Mutating a minibinder against the toxin RelE

The target is the addiction module toxin RelE from the Parcubacteria group.

Target sequence: MLTLDLGKQADRFIQKLPQKHAAQIMRKLLELQTNPYPPDHKLLRGFSYLYSRVDSGEYRIVYMVKSPLIIVRIVGKRNDNEVYKRLKRMDG

Starting binder sequence: MRSLVSLHAALVAAQMAGDERRARRARRRFIRALRRAGLRSAERVKAETRRTMRRLWRRRPERLFSERQLELYADVVIDEVRDEARRAGR

The two are predicted to dock like this:
């Protein structure tokens, strides 16, 4: 089981959501702690680190596994290119 | 109810730490206690855990997410345990 590290951007994003949506995302994060590569995950190319993404409803979760941690870098809306622009700025 | 709150908190702590053996033990103990108290007790446990843990959560300097997100995490954990207890205890 991985230790969940919720990055500051992700924490602030989830905090602003309606409780139902925040709970939906948190439930997905719990699942990732035990199965970090579910069938619907995708690896992201073009970054310095090996990031993965999953979707939960209308939201996209970008994370990386650095055992024993699962680090959630960004949470954003699924159809918003800002998620990838922000990730590029953080990736260095 | 104090016992349920303590068992809930122990399970949450084990899961947050990623300690799978400890989490499995805590989960079994919590399921048994929840069945003895009745599965409807889960909603009272959420409320009492929030009240009891509010001060402790504020004092934890190594927290990996905010107090609100920790509350949400704890709530989701007990909902999953209640669902498991319902399936296993037919």
């Amino acid at each position: 089981m991985l230790t969940l590290d919720l990055g500051k951007q992700a924490d602030r994003f989830i905090q602003k959501l309606p409780q139902k949506h925040a709970a939906q995302i948190m439930r997905k994060l719990l699942e990732l702690q035990t199965n970090p590569y579910p069938p619907d995950h995708k690896l992201l190319r073009g970054f310095s680190y090996l990031y993965s993404r999953v979707d939960s409803g209308e939201y996209r979760i970008v994370y990386m596994v650095k055992s024993p941690l699962i680090i959630v870098r960004i949470v954003g809306k699924r159809n918003d290119n800002e998620v990838y622009k922000r990730l590029k700025r953080m990736d260095g | 109810m104090r016992s349920l709150v303590s068992l809930h908190a122990a399970l949450v702590a084990a899961q947050m730490a990623g300690d799978e053996r400890r989490a499995r033990r805590a989960r079994r103990r919590f399921i048994r206690a929840l069945r003895r108290a009745g599965l409807r007790s889960a909603e009272r446990v959420k409320a009492e855990t929030r009240r009891t843990m509010r001060r402790l959560w504020r004092r934890r300097p190594e927290r990996l997410f905010s107090e609100r997100q920790l509350e949400l995490y704890a709530d989701v954990v007990i909902d999953e345990v209640r669902d498991e207890a319902r399936r296993a205890g037919r």

All structures and mutation effects here are computed predictions, not measurements.

Q: What does R68K/Q69K/Y73I, in the binder's fourth helix, do to the starting design?

A: It is predicted to be deleterious, and the model cannot place the binder reliably. Arg68 had touched target Gln15, Gln69 had touched Leu6 and Ile14, and Tyr73 had covered Leu4, Met26 and Leu30 while hydrogen bonding to Gln33. Losing the ring or putting a charge against nonpolar residues could each be responsible.

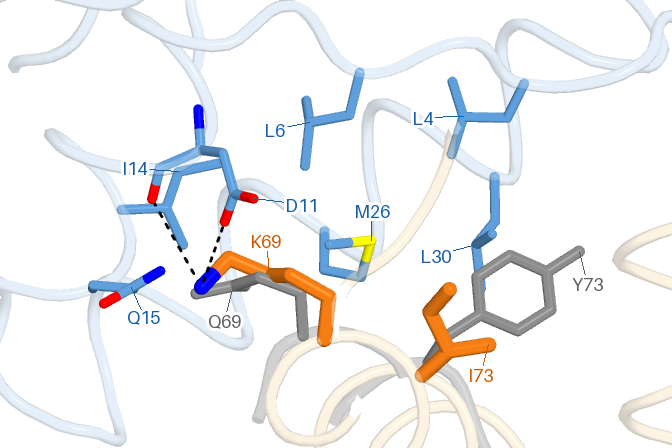
Q69K and Y73I near target Leu6, Ile14, Met26 and Leu30, with old side chains gray, new ones orange and target residues blue. These views use one predicted model apiece and draw its polar contacts as dashes; only those that persist from model to model count as bonds in the text.

Q: What is the effect of Q69M alone?

A: The mutation is predicted to be strongly beneficial, and the variant becomes the current lead. Met69 keeps the contacts with target Leu6 and Ile14 and adds Asp11 and Gln15. Its flexible, nonpolar chain probably suits this patch better than an amide. Binder Leu64 also gains a backbone hydrogen bond with target Leu6.

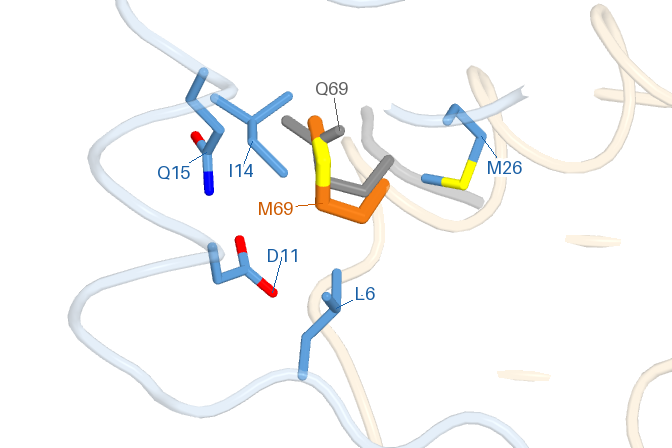
Q69M with target Leu6, Asp11, Ile14 and Gln15.

Q: How does R60L/L64R/F65M/R68P, in and just after the loop preceding the fourth helix, compare with the current lead?

A: This step is predicted to be beneficial, so all four mutations carry forward. Arg64 keeps the backbone bond, adds a salt bridge to target Asp5 and reaches target Leu69. Met65 touches Leu4 as well as Leu6, Pro68 still meets Gln15, and position 60 stays off the interface. The added contacts plausibly outweigh some lost with target Arg27 and Leu30, though no single mutation can be credited.

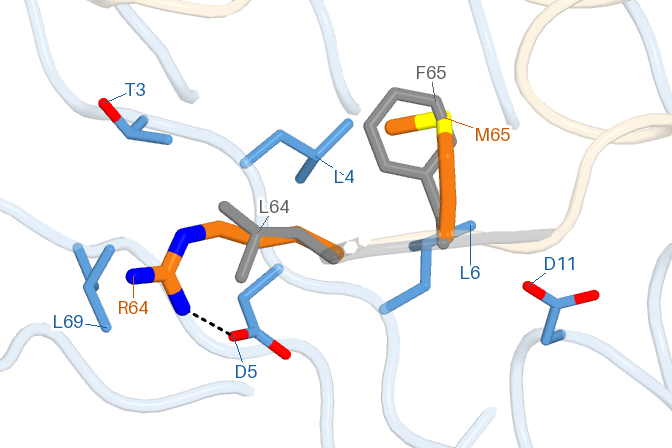
L64R and F65M with target Leu4, Asp5, Leu6 and Leu69.

Q: What follows from A17G/D19K/E20I/V76D?

A: The set is predicted to be strongly deleterious, leaving no reliable binding arrangement. Ala17 and Asp19 only grazed the target, but Glu20 hydrogen bonded to the backbone of its Met1, and Val76 lay against its Ala23, Met26 and Arg27. Burying aspartate there may be costly even beside an arginine.

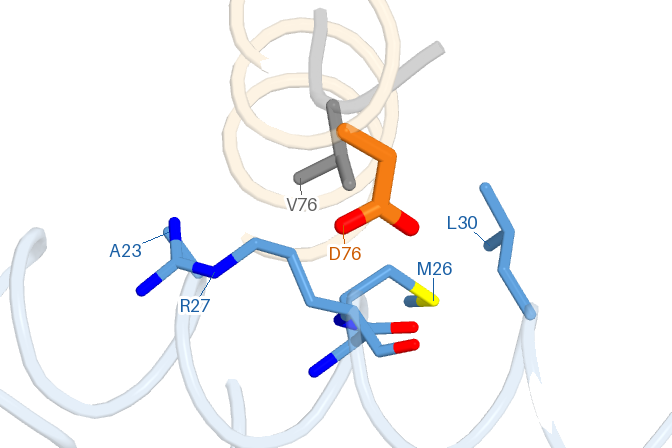
V76D, overlaid on the earlier pose, with target Ala23, Met26, Arg27 and Leu30.

Q: What about Q15R/I31V/T49S, one in each of the first three helices?

A: Predicted to be beneficial, this variant takes over as the current lead. Binder Gln15 touched only target Met1, whereas the longer Arg15 also lies against Leu30 and hydrogen bonds to its backbone and to Gln33. Binder Glu80 and Asp83 now pair with target Arg27. Positions 31 and 49 make no lasting contact, so Arg15 is the likeliest contributor, although it is not isolated.

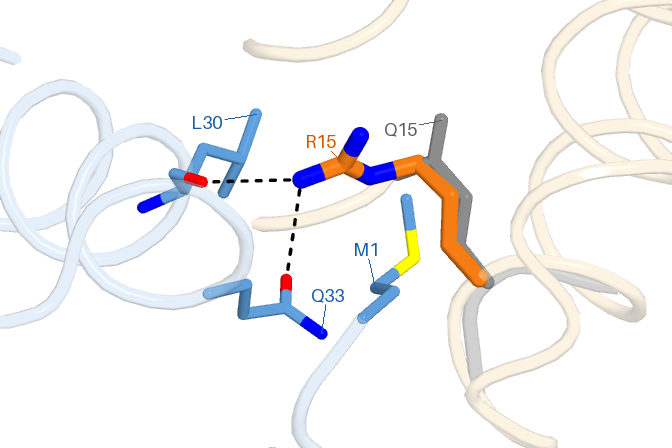
Q15R with target Met1, Leu30 and Gln33.

Q: How does E20K/A23S/M65Q fare?

A: It is predicted to be strongly deleterious. Lys20 gives up the hold on target Met1, Ser23 makes no steady contact, and polar Gln65 leaves target Leu4 and Leu6, which probably prefer a nonpolar partner. The binder shifts, and Arg15 loses contacts with target Leu30 and Gln33.

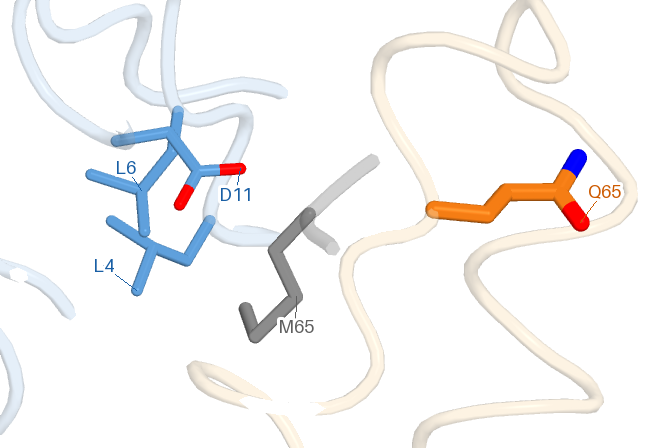
M65Q with target Leu4, Leu6 and Asp11.

Q: What is expected of R15I/A17F/L72M/E80K?

A: Together they are predicted to be deleterious. Ile15 cannot make arginine's side-chain hydrogen bonds and only brushes target Met1, Leu30 and Gln33. Phe17 gains nothing, Met72 keeps target Ala22 and Met26 but loses Ala23, and Lys80 replaces a salt bridge to target Arg27 with a like charge.

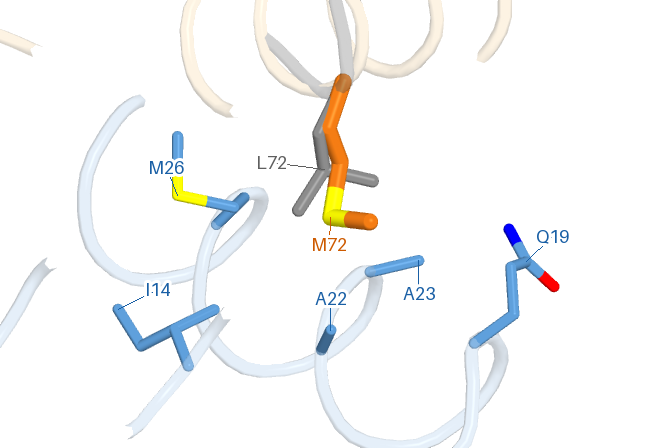
L72M with target Ala22, Ala23 and Met26.

Q: What does R15T do by itself?

A: This mutation is predicted to be deleterious. Threonine touches target Met1 but appears too short to reach Leu30 and Gln33, and binder Glu20 loses its hydrogen bond to Met1. As a single change, it supports the value of arginine here.

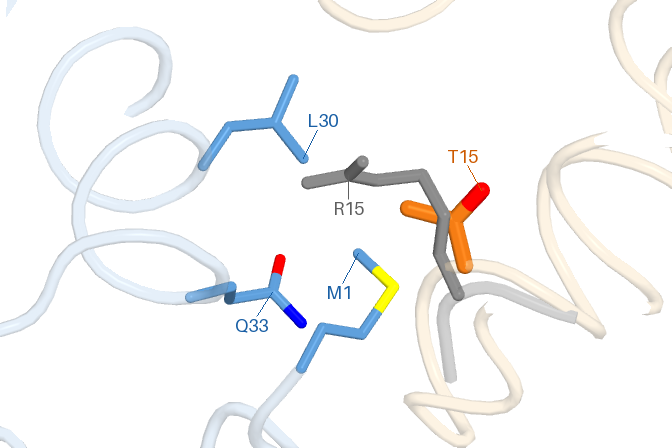
R15T with target Met1, Leu30 and Gln33.

Q: Where does R64V/S66G/E80D leave the design?

A: The step is predicted to be strongly deleterious. Val64 touches target Lys8, abandoning Asp5, Leu69 and the backbone bond to Leu6. Gly66 keeps a backbone bond to target Asp11 but lacks the hydroxyl that bonded to Asp11 and Gln15. Asp80 still pairs with Arg27, so suspicion falls mainly on the loop.

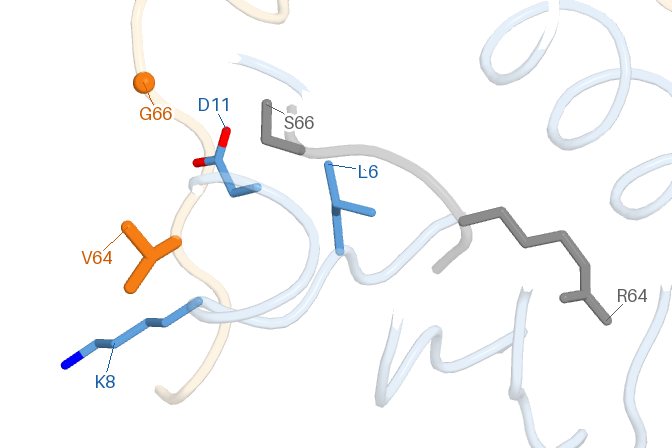
R64V and S66G with target Leu6, Lys8 and Asp11, the old binder overlaid on the new pose.

Q: What happens with M69L?

A: The change is predicted to be neutral, and the current lead keeps methionine. Leucine touches the same target residues, Leu6, Asp11, Ile14 and Gln15, plus Met26. Either medium-sized nonpolar side chain seems to fill the site.

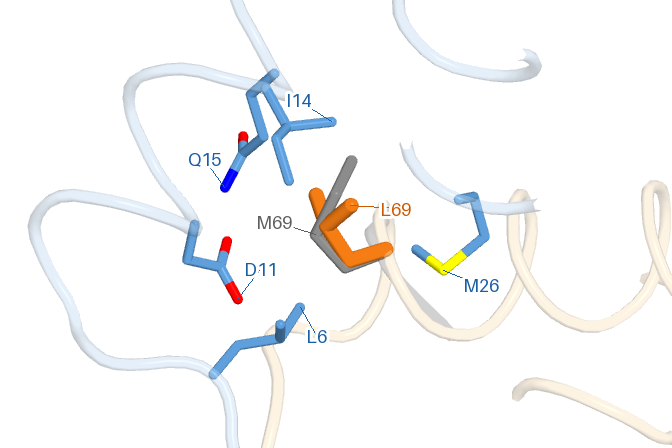
M69L with target Leu6, Ile14 and Met26.

Q: What is the effect of D79N, further along the fourth helix?

A: It is predicted to be neutral and is not retained. Asp79 only skimmed target Arg27, and asparagine makes no steady contact. The salt bridge from binder Asp83 to Arg27 also disappears at no evident cost.

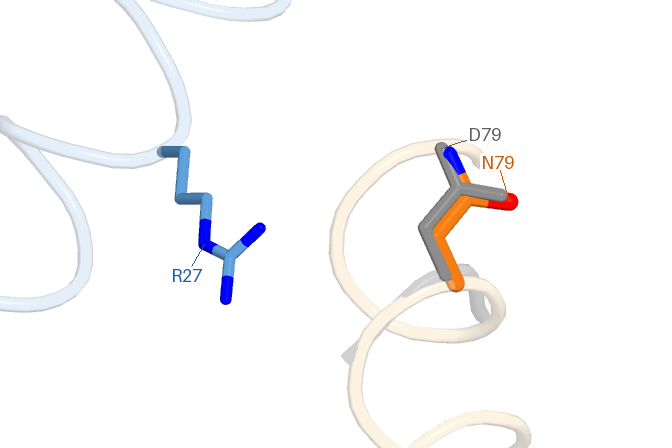
D79N with target Arg27.

Q: What does A23S do alone, in the second helix?

A: Predicted to be neutral, it leaves the current lead in place. Serine lies against target Met1, which alanine scarcely reached, and the Asp83 salt bridge again drops out. The earlier E20K/A23S/M65Q result therefore probably owes more to the other two mutations.

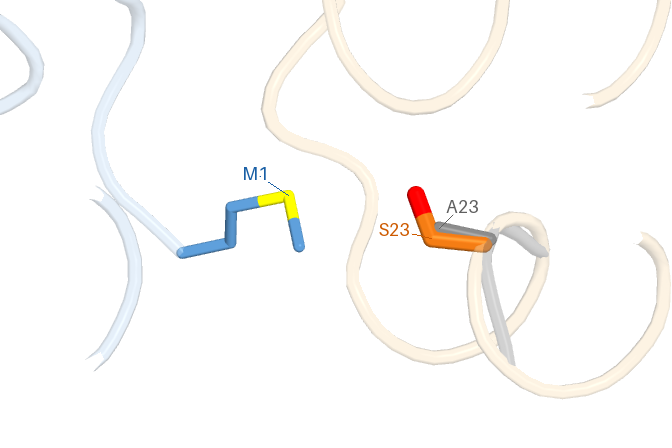
A23S with target Met1.

Q: How does E20I/R64Y/M69Y/D79E compare?

A: The combination is predicted to be strongly deleterious, with no dependable placement on the target. It removes the side chains that bonded to target Met1 and Asp5, and Tyr69 may be too bulky beside Leu6 and Ile14. These effects cannot be separated.

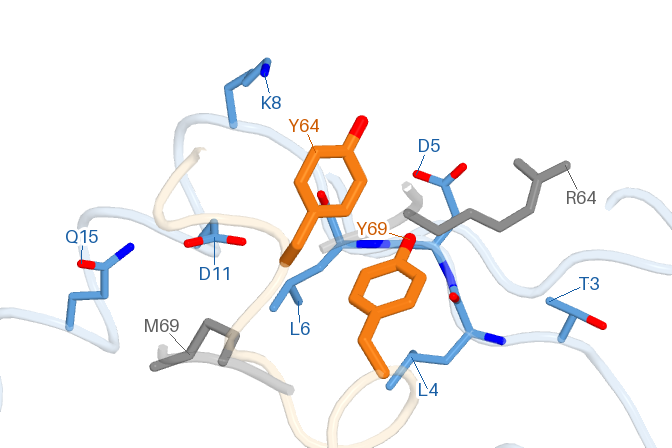
R64Y and M69Y, overlaid on the earlier pose, with target Asp5, Leu6, Asp11 and Gln15.

Q: What comes of G18Y/D79Q/E80D/D83R?

A: This set is predicted to be deleterious. Tyr18 gains contacts with target Met1, Leu2 and Pro68, but Gln79 and Asp80 make none that last, and Arg83 puts a positive charge near target Arg27. Repulsion may contribute, as may replacing a flexible loop glycine.

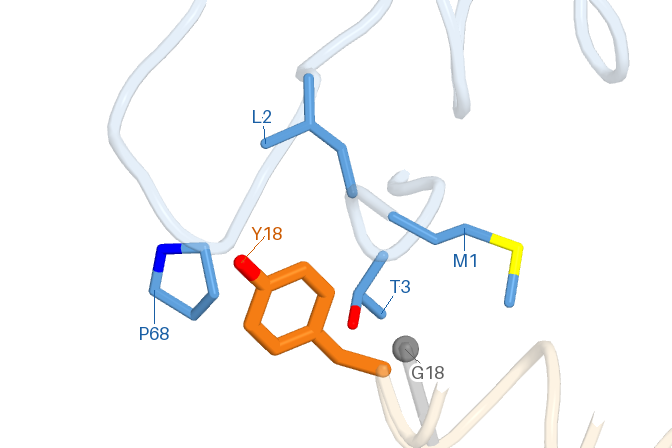
G18Y with target Met1, Leu2, Thr3 and Pro68.

Q: What does R64L, a return to the starting residue, do?

A: It is predicted to be strongly deleterious, and no reliable complex emerges. Leucine cannot form the salt bridge to target Asp5. Yet earlier designs docked with Leu64, so the need for arginine may depend on the mutations acquired since, which the contacts do not explain.

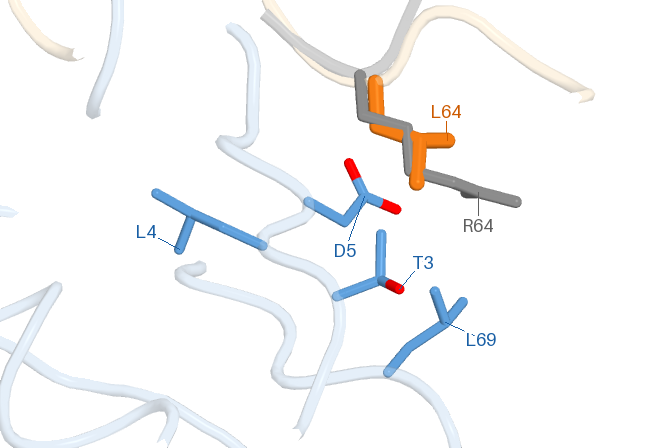
R64L with target Leu4, Asp5 and Leu69.

Q: What about E20V/R64H/S66R?

A: These mutations are predicted to be strongly deleterious, and the binder's position becomes uncertain. Valine cannot make Glu20's bond to target Met1, and histidine, short and mostly uncharged, is probably a poor partner for Asp5. Arg66 may crowd Asp11 and Gln15, where serine fitted.

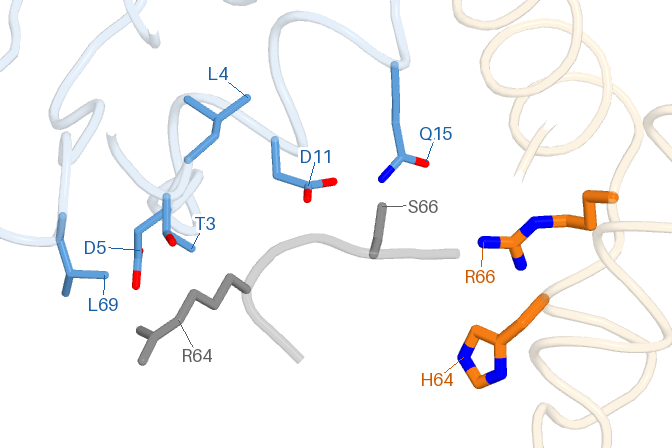
R64H and S66R, overlaid on the earlier pose, with target Asp5, Asp11 and Gln15.

Q: How does E80Q fare?

A: The mutation is predicted to be neutral and is not kept. Glutamine gives up the salt bridge to target Arg27 and only grazes Arg27, Leu30 and Glu31, so that charge pair appears dispensable.

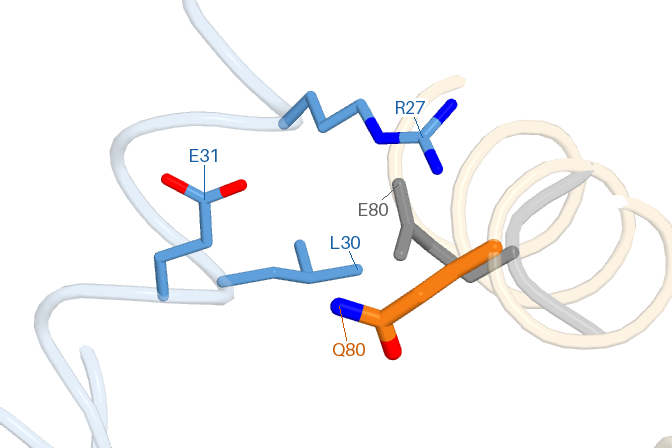
E80Q with target Arg27, Leu30 and Glu31.

The best design combines Q69M, R60L/L64R/F65M/R68P and Q15R/I31V/T49S. It is predicted to be far better than the start, with a confidently modelled interface.

Final binder sequence: MRSLVSLHAALVAARMAGDERRARRARRRFVRALRRAGLRSAERVKAESRRTMRRLWRRLPERRMSEPMLELYADVVIDEVRDEARRAGR

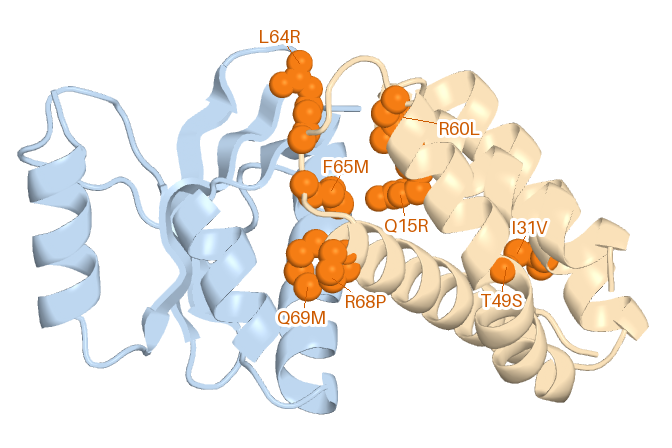
The final complex, with the target pale blue, the binder pale orange and side chains that differ from the start as orange spheres.

The predictions favor a binder that covers the target's nonpolar patch and secures its edges with polar bonds. Binder position 69 suits methionine or leucine against target Leu6 and Ile14. Met65, Leu72, Tyr73 and Val76 extend that cover over target Leu4, Ala22, Ala23, Met26 and Leu30, though none is tested alone.

At the edges, single mutations support binder Arg64, paired with target Asp5, and Arg15, reaching target Leu30 and Gln33. Less direct evidence favors Ser66 against target Asp11 and Gln15, and Glu20 against target Met1. The acidic residues around target Arg27 seem individually optional.

The predictions argue against replacing either arginine with a shorter, uncharged residue. From combined mutations, they also caution against lysine or tyrosine at 69, polar or charged residues at 65 and 76, losing the ring at 73, and positive charges near target Arg27.